Designing a minibinder against a SocA family protein

The target is a SocA family protein from Bacteroidota, or possibly one domain of it.

Target sequence: MTEVAKKVLGFEYVIYHLTKWYKEAFDSDFLNNDLSKLKVIKLHFFVSAVGANSEDDLLGYFDNFYAMPYGHVESQVYDNLDQMQAYILTARNLQLKDSIDLDNYWEALDKSIKGKIDKSIESLKRYNPNLIKYTAMDLVELSHSWYSWRAMYKLALSFKRQSFAIPPEVIRNEAKTFHLSSVESLYAVY

The binder is an 88-residue protein with three helices.

Starting sequence: MSNRTETDPAEDARQAKRNVEAMKNGEDPLGPEPDLGISPDDSDEEVVEKIAAYIRATVAKHGLRGFDDAVIRVLAENYLAMKKEQAQ

In silico complex, binder last:
Amino acid sequence: MTEVAKKVLGFEYVIYHLTKWYKEAFDSDFLNNDLSKLKVIKLHFFVSAVGANSEDDLLGYFDNFYAMPYGHVESQVYDNLDQMQAYILTARNLQLKDSIDLDNYWEALDKSIKGKIDKSIESLKRYNPNLIKYTAMDLVELSHSWYSWRAMYKLALSFKRQSFAIPPEVIRNEAKTFHLSSVESLYAVY
Amino acid sequence: MSNRTETDPAEDARQAKRNVEAMKNGEDPLGPEPDLGISPDDSDEEVVEKIAAYIRATVAKHGLRGFDDAVIRVLAENYLAMKKEQAQ
Repeated sequence: MTEVAKKVLGFEYVIYHLTKWYKEAFDSDFLNNDLSKLKVIKLHFFVSAVGANSEDDLLGYFDNFYAMPYGHVESQVYDNLDQMQAYILTARNLQLKDSIDLDNYWEALDKSIKGKIDKSIESLKRYNPNLIKYTAMDLVELSHSWYSWRAMYKLALSFKRQSFAIPPEVIRNEAKTFHLSSVESLYAVY
Repeated sequence: MSNRTETDPAEDARQAKRNVEAMKNGEDPLGPEPDLGISPDDSDEEVVEKIAAYIRATVAKHGLRGFDDAVIRVLAENYLAMKKEQAQ
């Protein structure tokens, strides 16, 4: 299995957790989910960043994040979404491919990486159990509030570029936020 | 209390949205790349130093924090590597 295929497998394991979280958070049928390509890409960053503290974190595995107009994007994952074997990400939603044995599929994923993803998902749910309910554009706005995006996008623009690779240490060292006050105000009303 | 220059995150986000809309309309919102004074005769080290100097100036202009010499060096090296890949 190529290094890209391994990274895509890890990304699909993140998706697997997102589907479980989605089902916990919504009463609606999963067939009508809103886990679009943009929303999943945004959530992937927050999953990768929540436990970031050293080179032995998920940023050592998902190591190709860029500051892009719509926030942090792991560009190697983004460019190779067609290598996914379990899921299909569309502009509107997420679909599980027919006849996939997910339990067997995850056996190819390194145990250490699987464990780091498990812990990151658990941590992210504790920080903000509502994050899975955010729209894709709310998640974009949240990502824009991170210093790593703001600083690196400003550097990208100084080079007349729409994107710039983010050194993992910039993400590791920043204050991390998982709440967007405008969205949380809506939940507080209800 | 910090003496650092604040960035305007709302304006940065608005600029990103304007850029995407411009590109969807077939426009180039960014214009030409900056002239960093890089010569075809420059060694990779000379090119990295010129990129690093530009990054340092940008960091100073916007009061960006957390960009010590080591981080700036990594950014300059990554930019050069990216440019070499695009040239292939």

The site centres on a largely helical stretch from target H144 to F159, together with the following loop and nearby target P69 and Y70. It mixes nonpolar side chains, such as target M152, L155 and F159, with basic ones, such as target R150, K154 and R161.

Structures and outcomes here are all computed: a prediction, not an assay, decides each verdict. Each step makes substitutions in the incumbent, the best design so far, and is compared with it. Residues belong to the binder unless marked as the target's.

1. Against the target, A16Y/L64I/L75F makes for a far worse predicted binder. In the incumbent, A16 rests against target P69, W149 and Y153, L64 against target A151, and L75 against target M152, F164 and P167. The variant cannot be placed reliably, so its contacts are unknown. The new rings may crowd the interface, but no single substitution can be blamed.

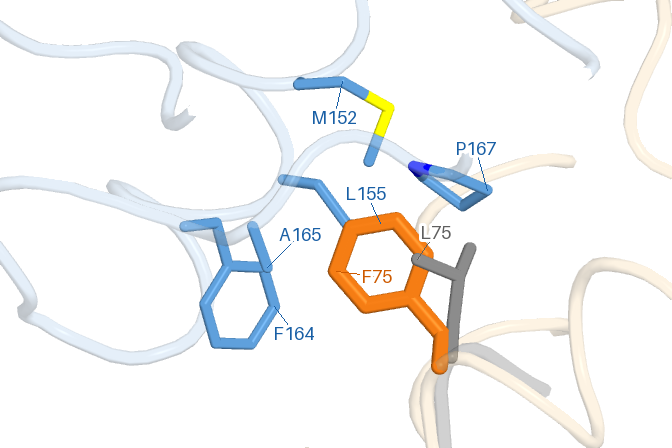
L75F beside target M152, F164 and P167, with the old side chain gray, the new one orange and target residues blue. Here and below, any dashes link polar atoms that lie close in one sampled model; the description keeps to bonds found in a majority of the models.

2. With A16Q/P34Q in place, the design is expected to bind less well. Q16 hydrogen-bonds to the backbone of target P69 but leaves target Y153, while Q34 gains a backbone hydrogen bond with target F159 and leaves target K160. A13, N19 and V20 also lose contacts, suggesting that the new bonds come at the expense of helix 1's fit.

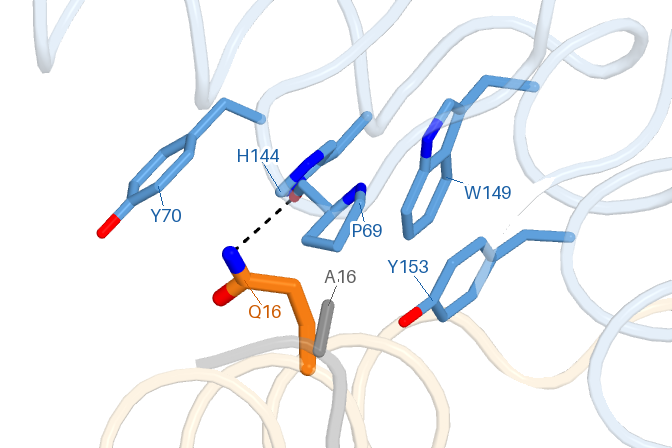
A16Q among target P69, H144, W149 and Y153.

3. The prediction for K24T/L64H is a setback. K24 only grazes target Y70, and T24 has no lasting partner. H64 reaches beyond target A151 to target Y147 and K154, but D12 loses its salt bridge to that lysine, and T58 and F67 lose some packing. The histidine may disturb its neighbours more than it helps.

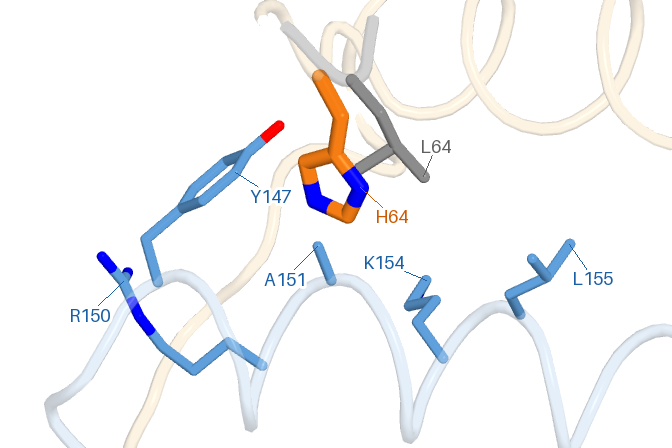
L64H near target Y147, A151 and K154.

4. The modelled interaction of the V20A/E33D variant keeps about the incumbent's strength. Alanine still reaches target P69 and Y70, and loop position 33 stays acidic and peripheral. Both side chains seem to tolerate shortening, but the substitutions are not carried forward.

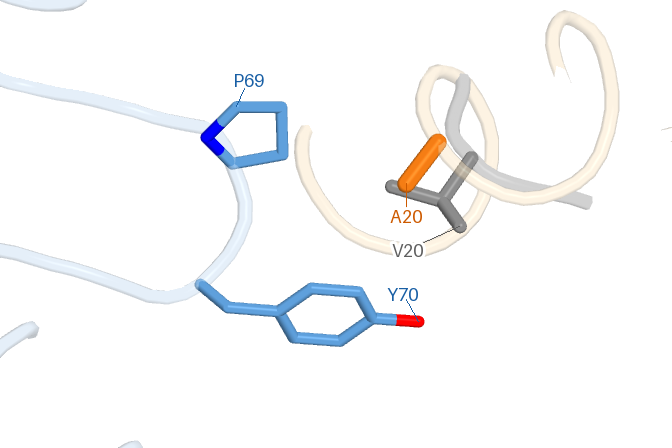
V20A beside target P69 and Y70.

5. G31A/L36Q/H62N is predicted to make a much poorer binder. Beforehand, H62 in helix 2 lies against target K154, while G31 and L36 only brush target K160 and F159, respectively. No dependable arrangement emerges for the variant. Lost histidine packing or an altered loop shape could be responsible, though neither is established.

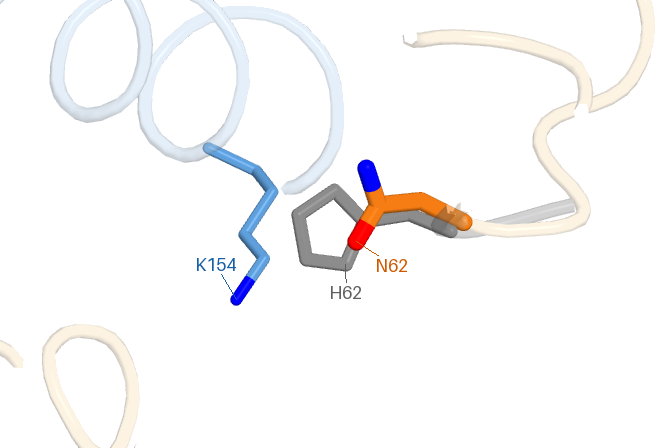
H62N next to target K154.

6. With A16E/V71H in place, predicted binding is far worse. The binder shifts, and E16 meets target A91 instead of its former partners. P9, D12 and A13 lose their holds on target R150, K154 and H144, respectively, while position 71 remains marginal. A plausible cause is that a charged glutamate fits poorly in the nonpolar niche that alanine occupies.

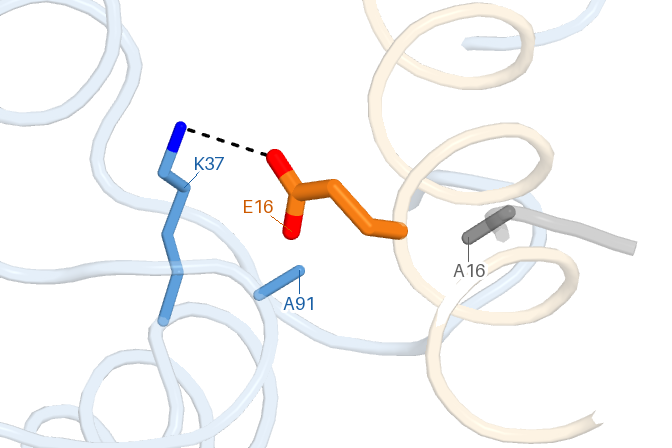
A16E with target K37 and A91, the old binder laid onto the new pose.

7. V20I/F67K amounts to a computed setback. I20 keeps valine's contacts with target P69 and Y70. F67, however, covers target Y147, A151, M152 and L155, and lysine holds on to none of them. Giving up this hydrophobic patch is the likelier cost, although the step does not isolate it.

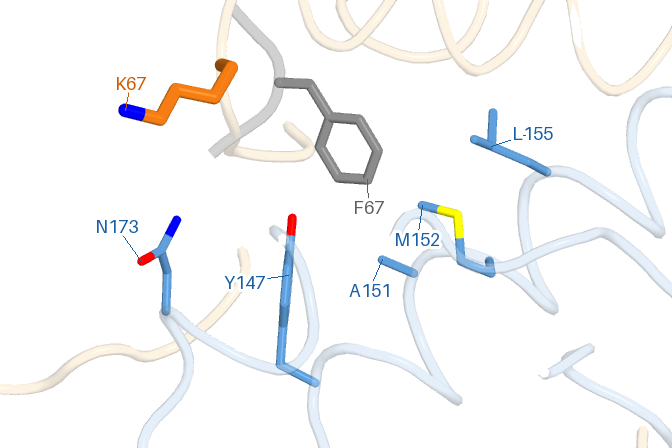
F67K with target Y147, A151, M152 and L155.

8. The modelled interaction of the K24Y/L36A variant loses a great deal of strength. K24 and L36 merely skim target Y70 and F159, respectively, and neither replacement makes a lasting contact. These small differences do not explain so large a loss.

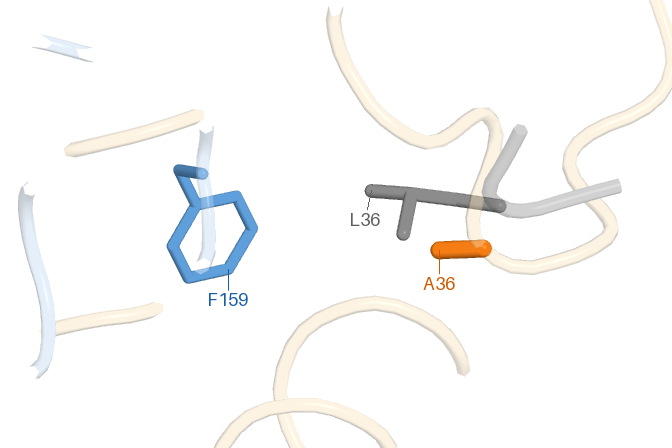
L36A near target F159.

9. Against the target, K24R/L30V/Y79M makes for a worse predicted binder. L30 spans target K160, R161 and Q162, whereas the shorter valine reaches only the lysine. M79 retains target F159 and F164 and adds target R161, and position 24 stays peripheral. Shorter reach at 30 or the missing ring at 79 may be responsible. The starting design remains the incumbent.

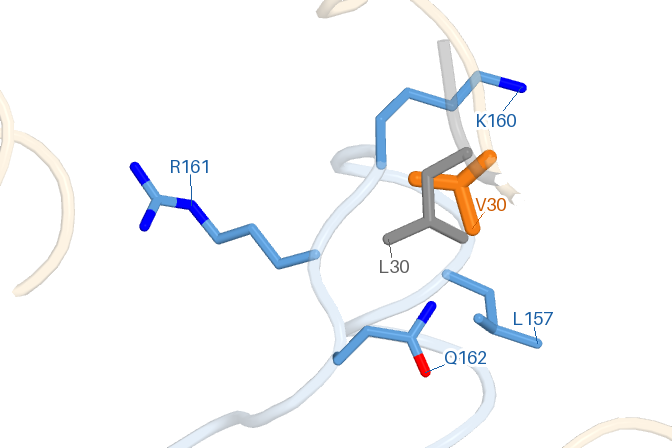
L30V beside target K160, R161 and Q162.

10. With N19I/I55V in place, the design is expected to bind better. Position 19 trades a hydrogen bond to target Y153 and contact with target Q162 for packing against target L157. V55 keeps target F159 but leaves target L155. Elsewhere, Q15 reaches target L157, and target R150 gains a backbone hydrogen bond with T7 and a salt bridge with D12. Helix 1 may settle more favourably, though either substitution could be the cause. This variant becomes the incumbent.

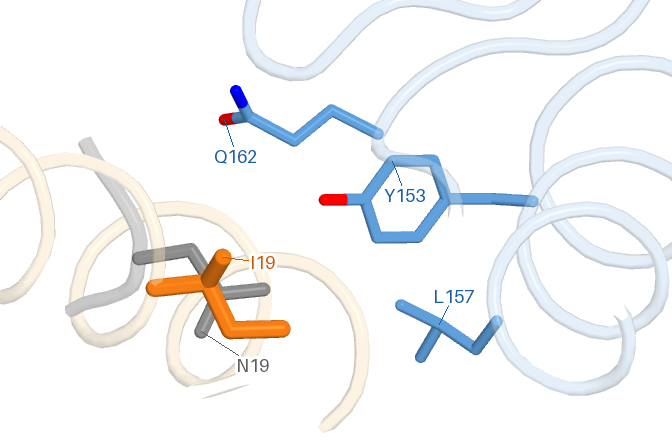
N19I among target Y153, L157 and Q162.

11. The prediction for T7S/V71I is a neutral change. S7 keeps the backbone hydrogen bond to target R150 but drops the bond to target K154. In helix 3, I71 extends from target P167 to target E169 and V170, while N78 leaves target A165. Gains and losses may cancel, and the incumbent stays.

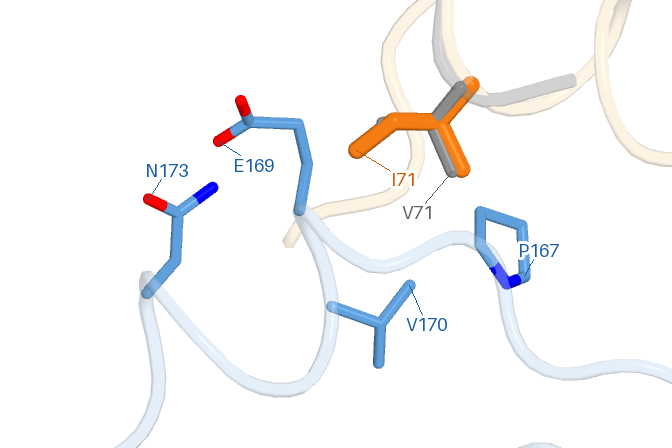
V71I near target P167, E169 and V170.

12. The modelled interaction of the L30Y/L75F/Q86A variant is far weaker than the incumbent's. Y30 adds target L157, F75 exchanges target P167 for target F159, and A86 loses a faint touch on target R161. Meanwhile T7, D12 and A16 lose contacts with target R150, W149 and P69, respectively. Despite some new packing elsewhere, the larger rings may unsettle the fit around helix 1.

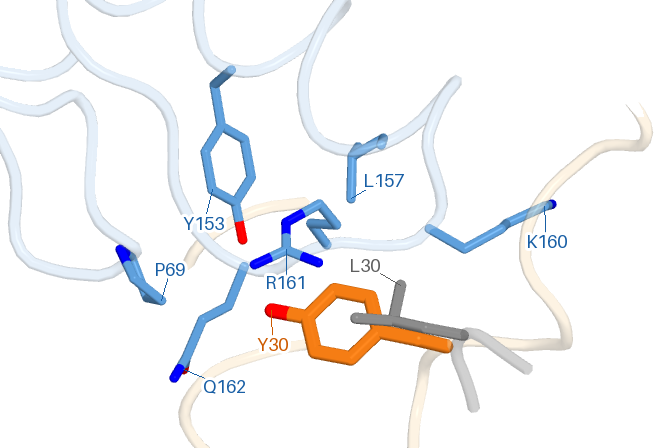
L30Y with target L157, K160, R161 and Q162.

13. M23F/L75M/Q86E is predicted to make a better binder. E86 turns a glancing contact with target R161 into a salt bridge. M75 keeps target M152 and P167 and exchanges target F164 for target L155, while F23 meets target Q162 as methionine does. L64, F67 and V74 lose some packing. Charge pairing and methionine's flexibility are plausible benefits, but neither is tested alone. All three substitutions pass into the new incumbent.

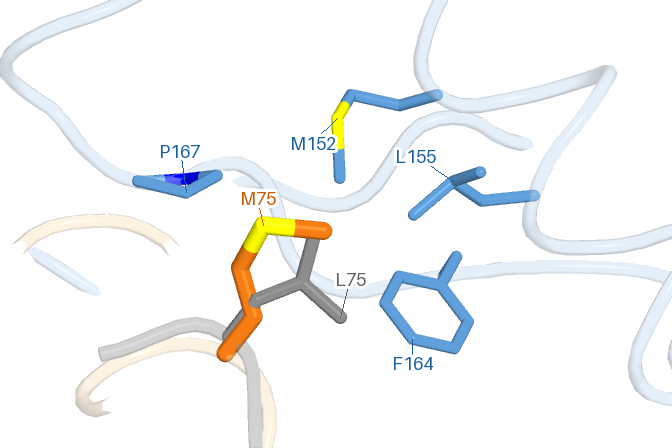
L75M among target M152, L155, F164 and P167.

14. With T7S/N25R/E49Q in place, expected binding is about the same. S7 keeps the hydrogen bond to target K154 and adds a backbone bond to target R150. Positions 25 and 49 have no persistent target partner before or after, which may be why their charge changes are tolerated. The incumbent is retained.

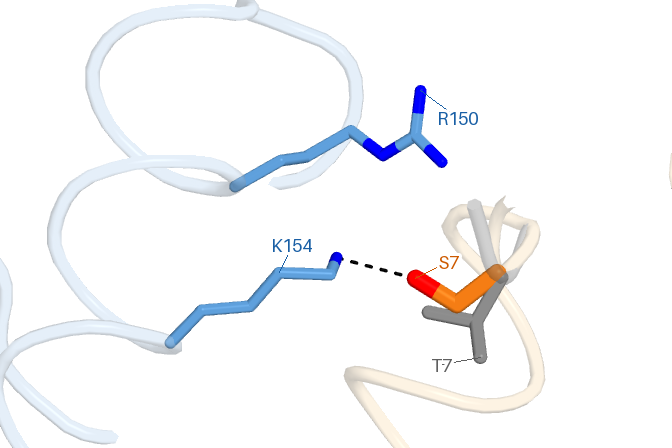
T7S beside target R150 and K154.

15. T7S/Y54K/F67L comes out roughly neutral in the prediction. S7 still bonds to target K154. The binder's new K54 loses tyrosine's hydrogen bond to the backbone of target S158 but still lies along target S158 and F159, presumably using its hydrocarbon stem. L67 retains only target M152. Read alongside step 7, this suggests that position 67 can do without a ring if it stays nonpolar. The incumbent stands.

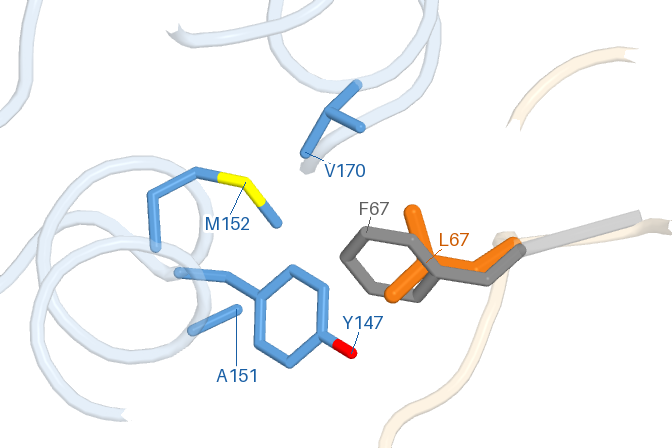
F67L with target Y147, A151, M152 and V170.

16. The modelled interaction of the A16Q/I19V variant loses strength against the incumbent. Q16 leaves target P69, gains target W149 and hydrogen-bonds to the backbone of target R150. Position 19 moves from target Q162 to target Y153 and L157. V20 and K24 gain contacts, but T7, P9 and D12 lose some. As in step 2, glutamine seems to obtain its hydrogen bond by disturbing helix 1.

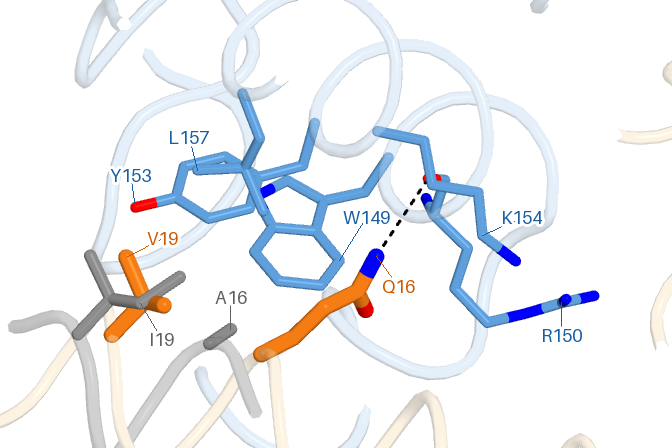
A16Q/I19V with target W149, R150, Y153 and L157, the old binder laid onto the new pose.

The best design overall comes from step 13 and carries N19I/M23F/I55V/L75M/Q86E. It is predicted to bind better than the start, and its interface is modelled with confidence.

Final sequence: MSNRTETDPAEDARQAKRIVEAFKNGEDPLGPEPDLGISPDDSDEEVVEKIAAYVRATVAKHGLRGFDDAVIRVMAENYLAMKKEEAQ

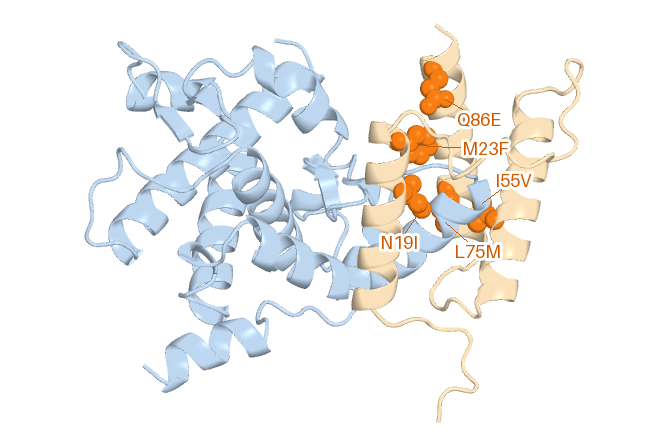
The final complex, with the target pale blue, the binder pale orange and side chains that differ from the start as orange spheres.

The predictions favour a nonpolar centre with complementary charges around it. I51, V55, T58, F67, M75 and Y79 cover the surface formed by target M152, L155, F159 and F164. At the rim, E6 pairs with target R150, D12 with target K154, and E33 and E86 with target R161. Helix 1 appears to fit best with a small alanine at 16, against target P69 and Y153. Isoleucine at 19 with valine at 55 is favoured as a pair, and F23, M75 and E86 as a group.

The predictions argue against larger residues at 16, lysine at 67 and phenylalanine at 75, and for keeping the loop leucines at 30, 36 and 64. Each warning is an inference, because these substitutions always come with others. Extra contacts alone are a poor guide: this target seems to favour side chains that add packing or charge pairing while leaving helix 1 seated.